The target is a DUF5615 domain-containing protein from Nitrospirota.

Target sequence: MRLYLDEHVPVSVAPALAAHGVDCLTTLQAHNLGLSDEDQLAFAAENGRAFVTFNRKDFISLARQWQDQGRSHAGLILSRELPVPELLRRFRRFLQRHQSDDLTNQVLWLTQ

Starting nanobody, numbered sequentially along the chain: DVQLVESGGGLVNPGGSLRLSCAASGRTSSIYLMGWFRQAPGKEREFVVAIIGKLIMKDAVSLEGRFTISRDNAKNTVYLQINSLRPEDTAVYYCASVVEGAAVAADEPSDYDYWGQGTLVTVSS

Backbone model:
Amino acid sequence: MRLYLDEHVPVSVAPALAAHGVDCLTTLQAHNLGLSDEDQLAFAAENGRAFVTFNRKDFISLARQWQDQGRSHAGLILSRELPVPELLRRFRRFLQRHQSDDLTNQVLWLTQ
Amino acid sequence: DVQLVESGGGLVNPGGSLRLSCAASGRTSSIYLMGWFRQAPGKEREFVVAIIGKLIMKDAVSLEGRFTISRDNAKNTVYLQINSLRPEDTAVYYCASVVEGAAVAADEPSDYDYWGQGTLVTVSS
Repeated sequence: MRLYLDEHVPVSVAPALAAHGVDCLTTLQAHNLGLSDEDQLAFAAENGRAFVTFNRKDFISLARQWQDQGRSHAGLILSRELPVPELLRRFRRFLQRHQSDDLTNQVLWLTQ
Repeated sequence: DVQLVESGGGLVNPGGSLRLSCAASGRTSSIYLMGWFRQAPGKEREFVVAIIGKLIMKDAVSLEGRFTISRDNAKNTVYLQINSLRPEDTAVYYCASVVEGAAVAADEPSDYDYWGQGTLVTVSS
């Protein structure tokens, strides 16, 4: 699974997920700090990466807009801001469920 | 004003299926988002799935693809198809709506403007 992590996702998440075989790219690593929400999602889509963010409201609106335009993304993974241990626990369960899945145009929540 | 009425709940055997309905009435043209939540005894209300237009937004993990939302615009009704029912799916299922195009976090109950009364699903053991 290939992910693109929003700048507000704690920096320790990427290496922790990489230990489980997840290809993580952060906005910092991609030199994409300061891009608009749409440009961030476009970058993720062009690179075949599901985008991970806590900014649920703005990205739900953007996903709806893209769907109306017939524009595709590689998956949108939404979460509340959580302590790192809880966030990683939810990601571990998410990966057990979705590791092999095609997330194209899906909008998914990290839940308990 | 929007009114939501759920139906289709009941007692089912494990492995069975149910289709829940949520009929909207009133100012239905103002509805931006329709969502399904559930609340098991002693637990907090849990997000299941939501829909805006054709966009489906769903729980990533706990529902294991067994829950499918669909919409009949002519009837102003959304449906929740629940397959392969398990005892842990026992809960009151609520339909909820957001009006007027507000930016919402679909999984946040406090962002929803209108709620139905709920329909009880009981999966026997």

All structures and binding changes here were predicted by a computational model, and none was measured.

The first mutant, M57E with E108R, was predicted to be strongly affinity-reducing, and the starting design remained the parent. Met57 in CDR2 had rested against the target's Ile60, Val107 and Trp109, while Glu108 in CDR3 had formed a salt bridge with its Arg80. The mutant could not be placed with confidence. A carboxylate in a hydrophobic patch and an arginine facing another arginine were both plausible causes.

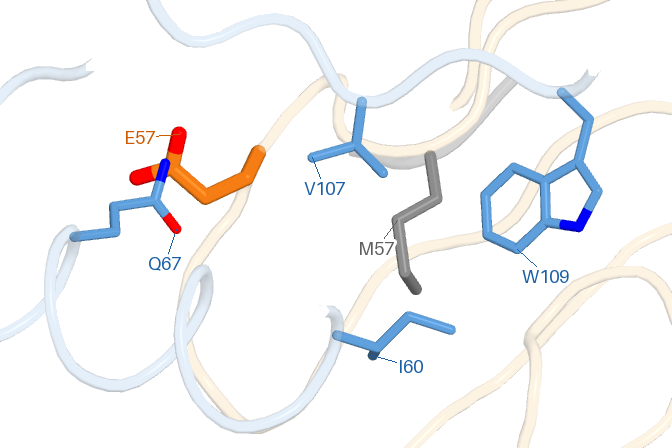
M57E near the target's Ile60, Val107 and Trp109, superposed on the parent's pose, with the old side chain gray, the new one orange and target residues blue. In every panel, a dashed line is a polar contact in that particular model; the text goes by what most predictions agree on, which may be fewer bonds.

Against the parent, Y32H with I52L likely won on binding, and this mutant became the new parent. Both positions had lain against the target's Arg64. Leu52 in CDR2 kept that packing, whereas the smaller His32 in CDR1 only grazed the arginine. Leucine's different branching may have fitted better, but the contacts did not explain the gain.

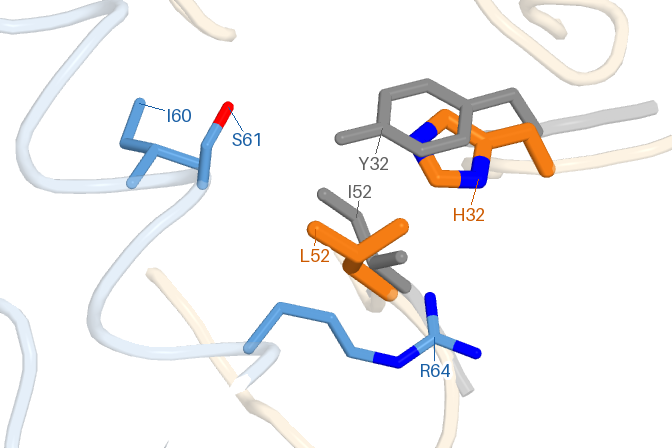
Y32H and I52L with the target's Ile60, Ser61 and Arg64.

Given G53N, D59Y, V104Y and A105G, the next mutant was expected to fall far short of the parent in binding. No reliable pose emerged. Asp59 had hydrogen-bonded to the target's Thr111, and Ala105 had packed on its Arg56 and Lys57; Val104 had only brushed the surface, and Gly53 had made no steady contact. Two new tyrosines may have crowded the interface, though no single replacement could be blamed.

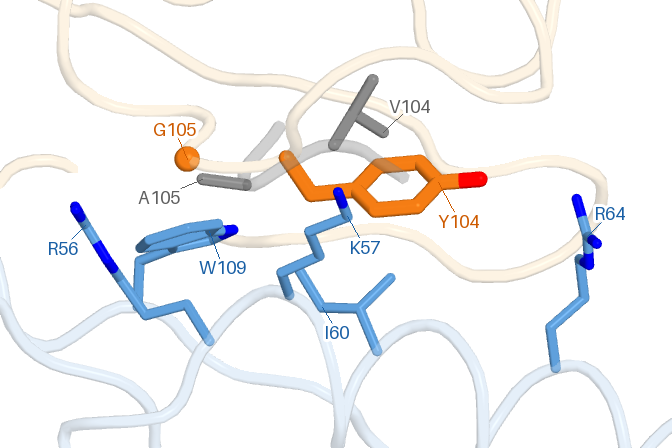
V104Y and A105G with the target's Arg56, Lys57, Ile60 and Trp109.

Carrying L52Y and A106F, the binder was predicted to attach much less firmly. Tyr52 still met the target's Arg64, Phe106 in CDR3 still met its Trp109, and both rings now reached its Ile60. However, the binder's Met57 lost the target's Trp109, and framework Glu64 lost its Arg97. The added bulk seemed to have come at the expense of existing packing.

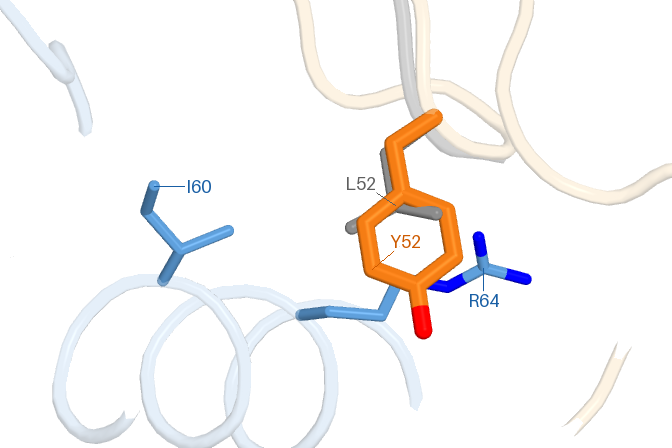
L52Y beside the target's Ile60 and Arg64.

When L55V, I56N, D107G and E108T were introduced, the modelled complex was far weaker, with no dependable pose. Leu55 in CDR2 had covered the target's Ala63, Arg64 and Val107, with Ile56 just reaching that valine. In CDR3, Asp107 and Glu108 had both paired with the target's Arg56 and Arg80, and Asp107 had also hydrogen-bonded to its Trp109. Removing both acids from such a basic patch was probably costly, as shortening the leucine may have been.

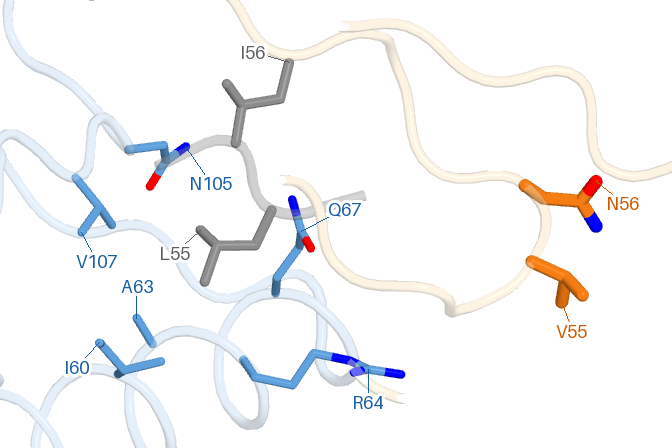
L55V and I56N, superposed on the parent's pose, near the target's Ala63, Arg64, Gln67 and Val107.

The combination of H32Y, L52I, G101D and A106V came out as affinity-reducing in the prediction. The first two restored the starting residues near the target's Arg64. Asp101 only skimmed the target's Lys57, and Val106 sat on its Trp109 as alanine had. Meanwhile, the binder's Met57 lost that tryptophan, and Ala105 came away from the target's Arg56 and Lys57. Undoing the earlier gain probably contributed, alongside this lost packing.

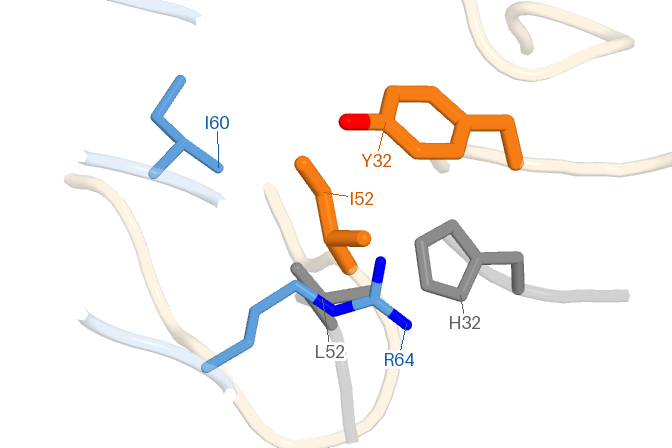
H32Y and L52I with the target's Ile60 and Arg64.

Set against the parent, L55R, I56T, A103E and A105G likely lost heavily on binding. The pose was too uncertain to read. Arg55 put a positive charge where leucine had packed against the target's Arg64, and Thr56 made a hydrophobic position more polar. Glu103 might have paired with the target's Lys57, which Ala103 had touched, but any benefit was outweighed. Gly105 also gave up alanine's methyl group.

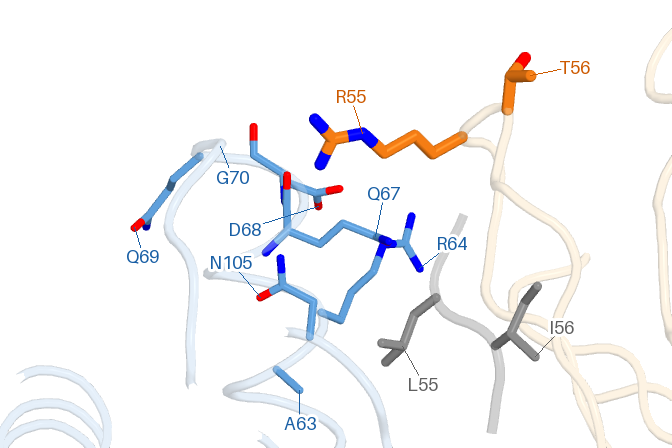
L55R and I56T, superposed on the parent's pose, near the target's Ala63, Arg64 and Gln67.

With L55Y, I56M, M57W and A105Y, binding was expected to fall well below the parent's. Leu55, Met57 and Ala105 had all lain directly against the target, around its Arg64, Ile60 and Arg56 respectively, and each became a large aromatic. The model found no convincing placement, so overcrowding was only a reasonable guess.

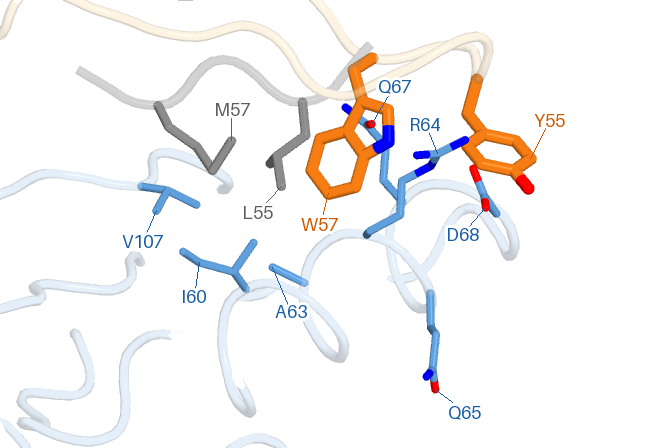
L55Y and M57W, superposed on the parent's pose, with the target's Ile60, Ala63, Arg64 and Val107.

Carrying I56F and A106V, the nanobody was predicted to hold the target much less firmly, and its pose was unreliable. Ile56 had scarcely reached the target's Val107, while Ala106 had packed on its Trp109. Val106 had been compatible with a defined pose in an earlier mutant, which cast some suspicion on Phe56 without isolating it.

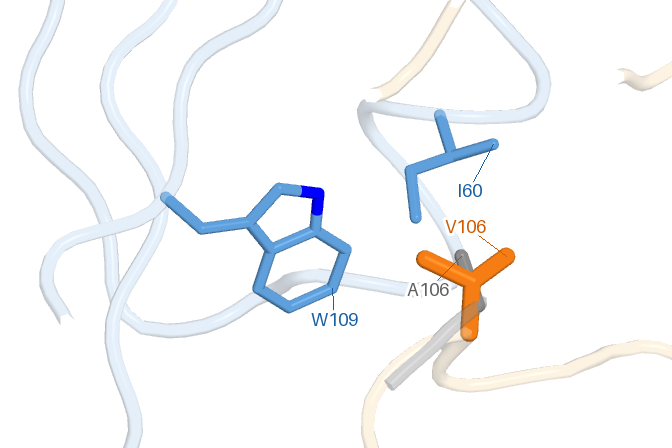
A106V beside the target's Ile60 and Trp109.

When V104I and D111N were introduced in CDR3, the computed complex was weaker. Ile104 skimmed the target's Lys57 and Ile60 just as valine had, but neutral Asn111 lost the salt bridge that aspartate had made to that lysine. The binder's Met57, Asp59 and Ala60 also lost packing along the target's Leu108 to Thr111. The missing charge pair was the more obvious suspect.

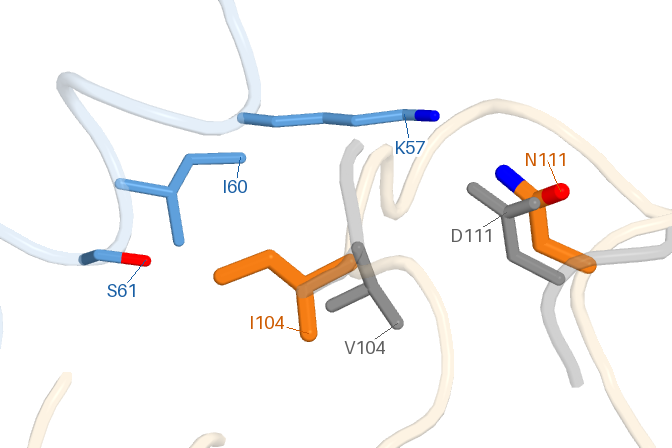
V104I and D111N with the target's Lys57, Ile60 and Ser61.

The pair I56P and V104L was predicted to be strongly affinity-reducing and gave no trustworthy pose. Neither original side chain had done more than brush the target, Ile56 at its Val107 and Val104 at its Lys57 and Ile60. Proline restricts the backbone and has no amide hydrogen, so it may have distorted CDR2 near the binder's Lys58, whose main chain had paired with a target strand.

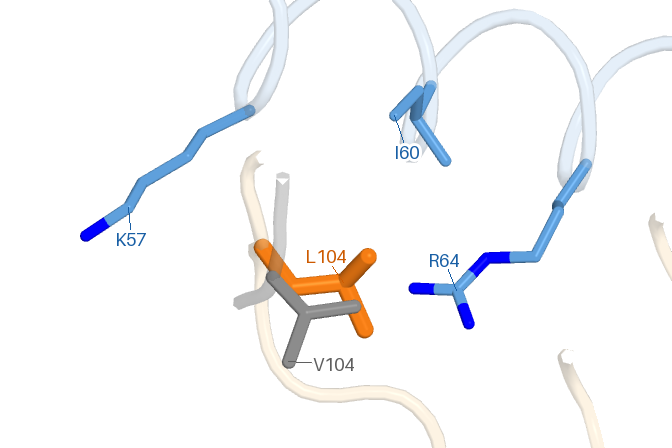
V104L near the target's Lys57, Ile60 and Arg64.

Against the parent, M57I, D59G, V104I and A106L likely won on binding by a wide margin, and all four were carried forward. Ile57 kept the target's Ile60 and Val107 but let go of its Trp109, on which Leu106 packed in alanine's place. Ile104 lightly touched the target's Arg56, Lys57, Ile60 and Trp109. Gly59 gave up aspartate's hydrogen bond to the target's Thr111.

The pose also shifted. Framework Phe47 now packed on the target's Thr111, and framework Leu63 on its Phe94 and His98. In exchange, the binder's Leu55 lost a backbone hydrogen bond to the target's Gln67, and its Lys58 and Ala60 lost some packing. Removing the side chain at position 59 may have let the framework settle closer, but the gain belonged to the four replacements together.

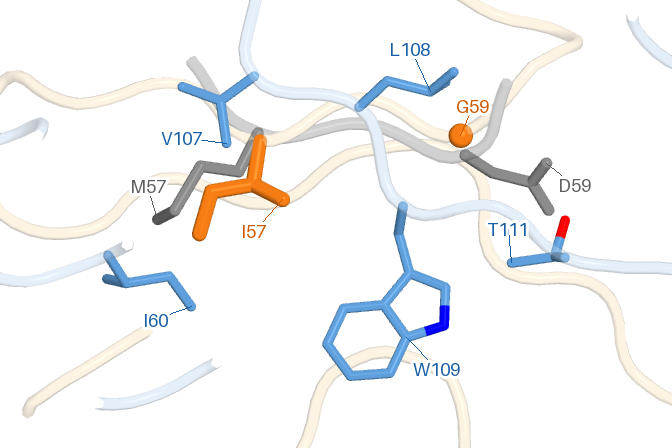
M57I and D59G with the target's Ile60, Val107, Leu108, Trp109 and Thr111.

Given D107V alone, the mutant was expected to fall short of this new parent in binding. In the shifted pose, Asp107 had formed salt bridges with the target's Arg80 and Arg90 and a hydrogen bond with its Trp109. Valine kept only packing on the tryptophan, and the binder's Phe47 and Leu106 lost their packing too. The position evidently needed the carboxylate more than a hydrophobic surface.

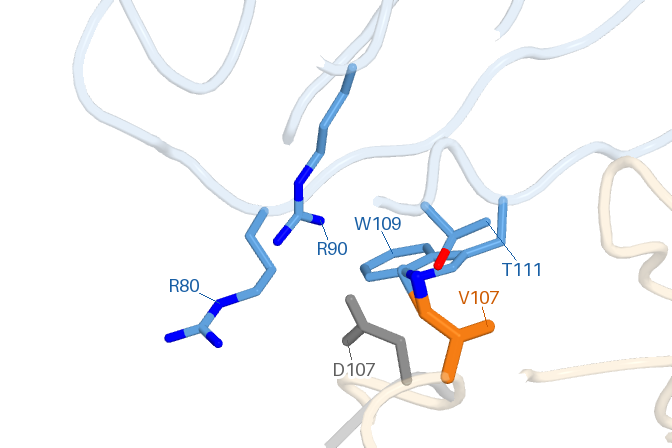
D107V with the target's Arg80, Arg90, Trp109 and Thr111.

Carrying A103P, the binder was predicted to attach more firmly, and this mutant became the parent. Neither alanine nor proline made a steady target contact here. Next door, however, Ile104 gained a backbone hydrogen bond to the target's Arg56, and Ala105 gained packing on its Trp109, although Asp107 lost packing on its Thr111. Proline probably helped indirectly, by holding CDR3 in a suitable shape.

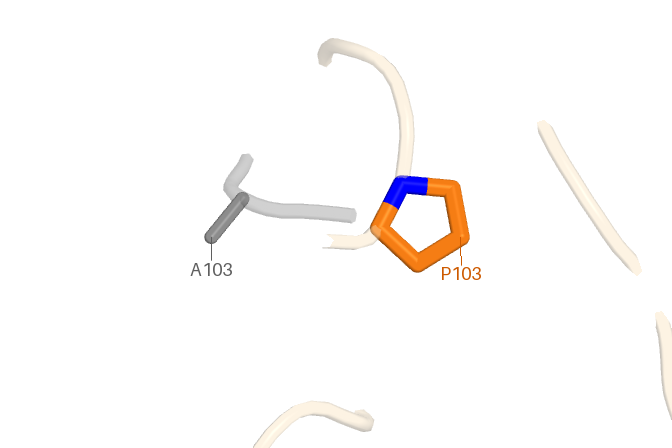
A103P with the two binders superposed and no target residue close enough to be drawn.

When I56Y was introduced, the predicted complex was weaker. Tyrosine, like isoleucine, made only glancing contact with the target's Val107, so the contacts offered no explanation. Every mutant altering this position had fared worse, hinting that Ile56 supported the shape of CDR2.

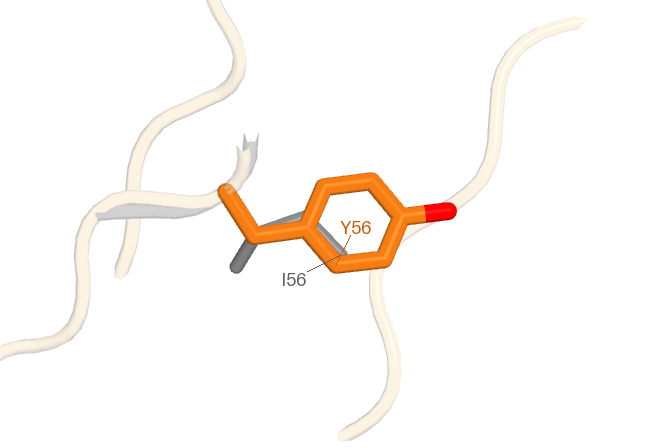
I56Y, with no target residue close enough to be drawn.

Together, I56Y and D107W were predicted to be strongly affinity-reducing, and no credible pose remained. In the parent, Asp107 had paired with the target's Arg90 and hydrogen-bonded to its Trp109. Because I56Y alone had cost less, the extra damage pointed to D107W, which probably suffered from both the lost charge and the bulk of the indole.

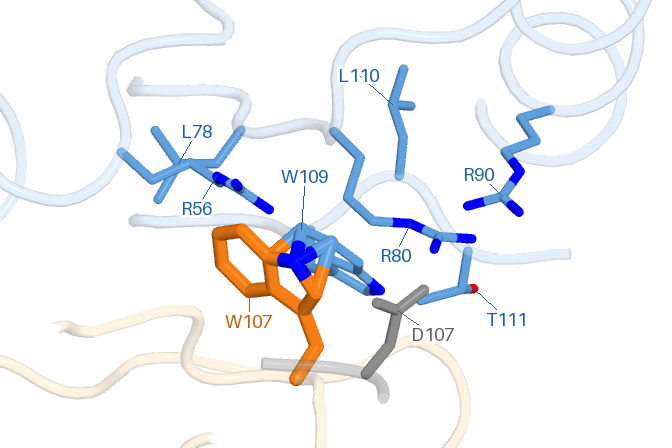
D107W among the target's Arg56, Arg80, Arg90 and Trp109.

Against the parent, L106R likely lost on binding. Leucine had packed on the target's Trp109, which arginine hardly reached. The binder's Ala105 lost its packing on that tryptophan, Asp107 its hydrogen bond to it, and Ile104 its backbone bond to the target's Arg56. New packing by the binder's Ile57, Lys58 and Ile104 did not compensate. A long cation apparently suited this hydrophobic spot among basic target residues poorly.

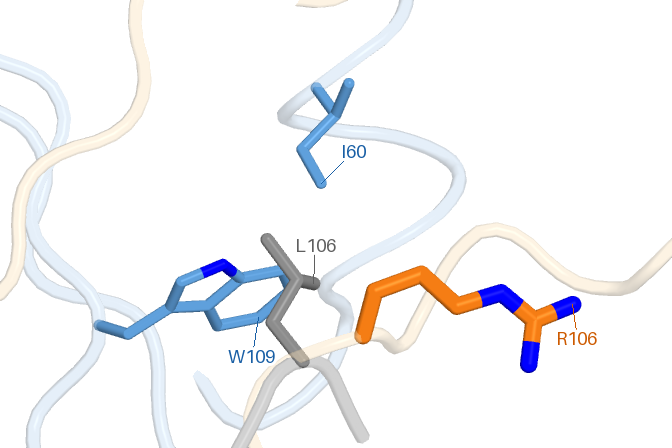
L106R beside the target's Ile60 and Trp109.

The best design was therefore the A103P mutant, which also carried Y32H, I52L, M57I, D59G, V104I and A106L. It had a confidently modelled interface and was predicted to bind far better than the starting nanobody.

Final sequence: DVQLVESGGGLVNPGGSLRLSCAASGRTSSIHLMGWFRQAPGKEREFVVAILGKLIIKGAVSLEGRFTISRDNAKNTVYLQINSLRPEDTAVYYCASVVEGAPIALDEPSDYDYWGQGTLVTVSS

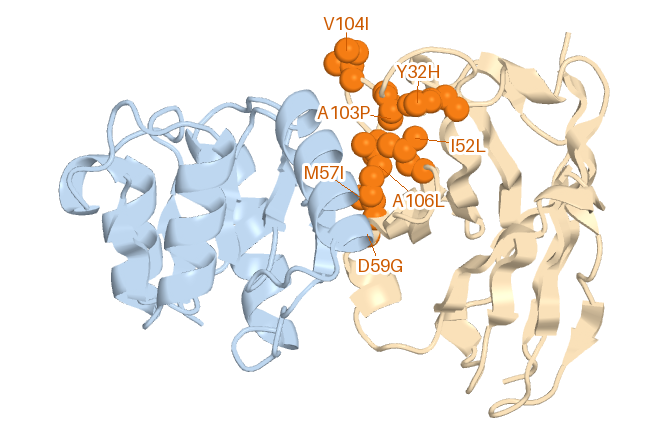
The whole final complex, with the target pale blue, the binder pale orange and side chains that differ from the start as orange spheres.

Overall, the predictions favored aliphatic side chains of moderate size in CDR2: Leu52 and Leu55 against the target's helix at Ala63 and Arg64, and Ile57 on its Ile60 and Val107. The binder's Lys58 paired its backbone with the target's strand at Val107 and Trp109, and Lys54 made a backbone hydrogen bond to its Gln67. In CDR3, the predictions favored proline at 103, Ala105 and Leu106 on the target's Trp109, and an aspartate at 107 to engage both that tryptophan and the target's Arg90. With glycine at 59, the framework contributed as well, Phe47 meeting the target's Thr111, Leu63 its Phe94, His98 and Leu108, and Glu64 its Arg97.

The clearest things to avoid, each tested singly, were swapping the binder's Asp107 for a hydrophobic residue, putting arginine at 106 and putting tyrosine at 56. Mutants with large aromatics or new charges at the binder's 52, 55 or 57, or without its CDR3 acids, were also predicted to bind worse, though those replacements always came with others.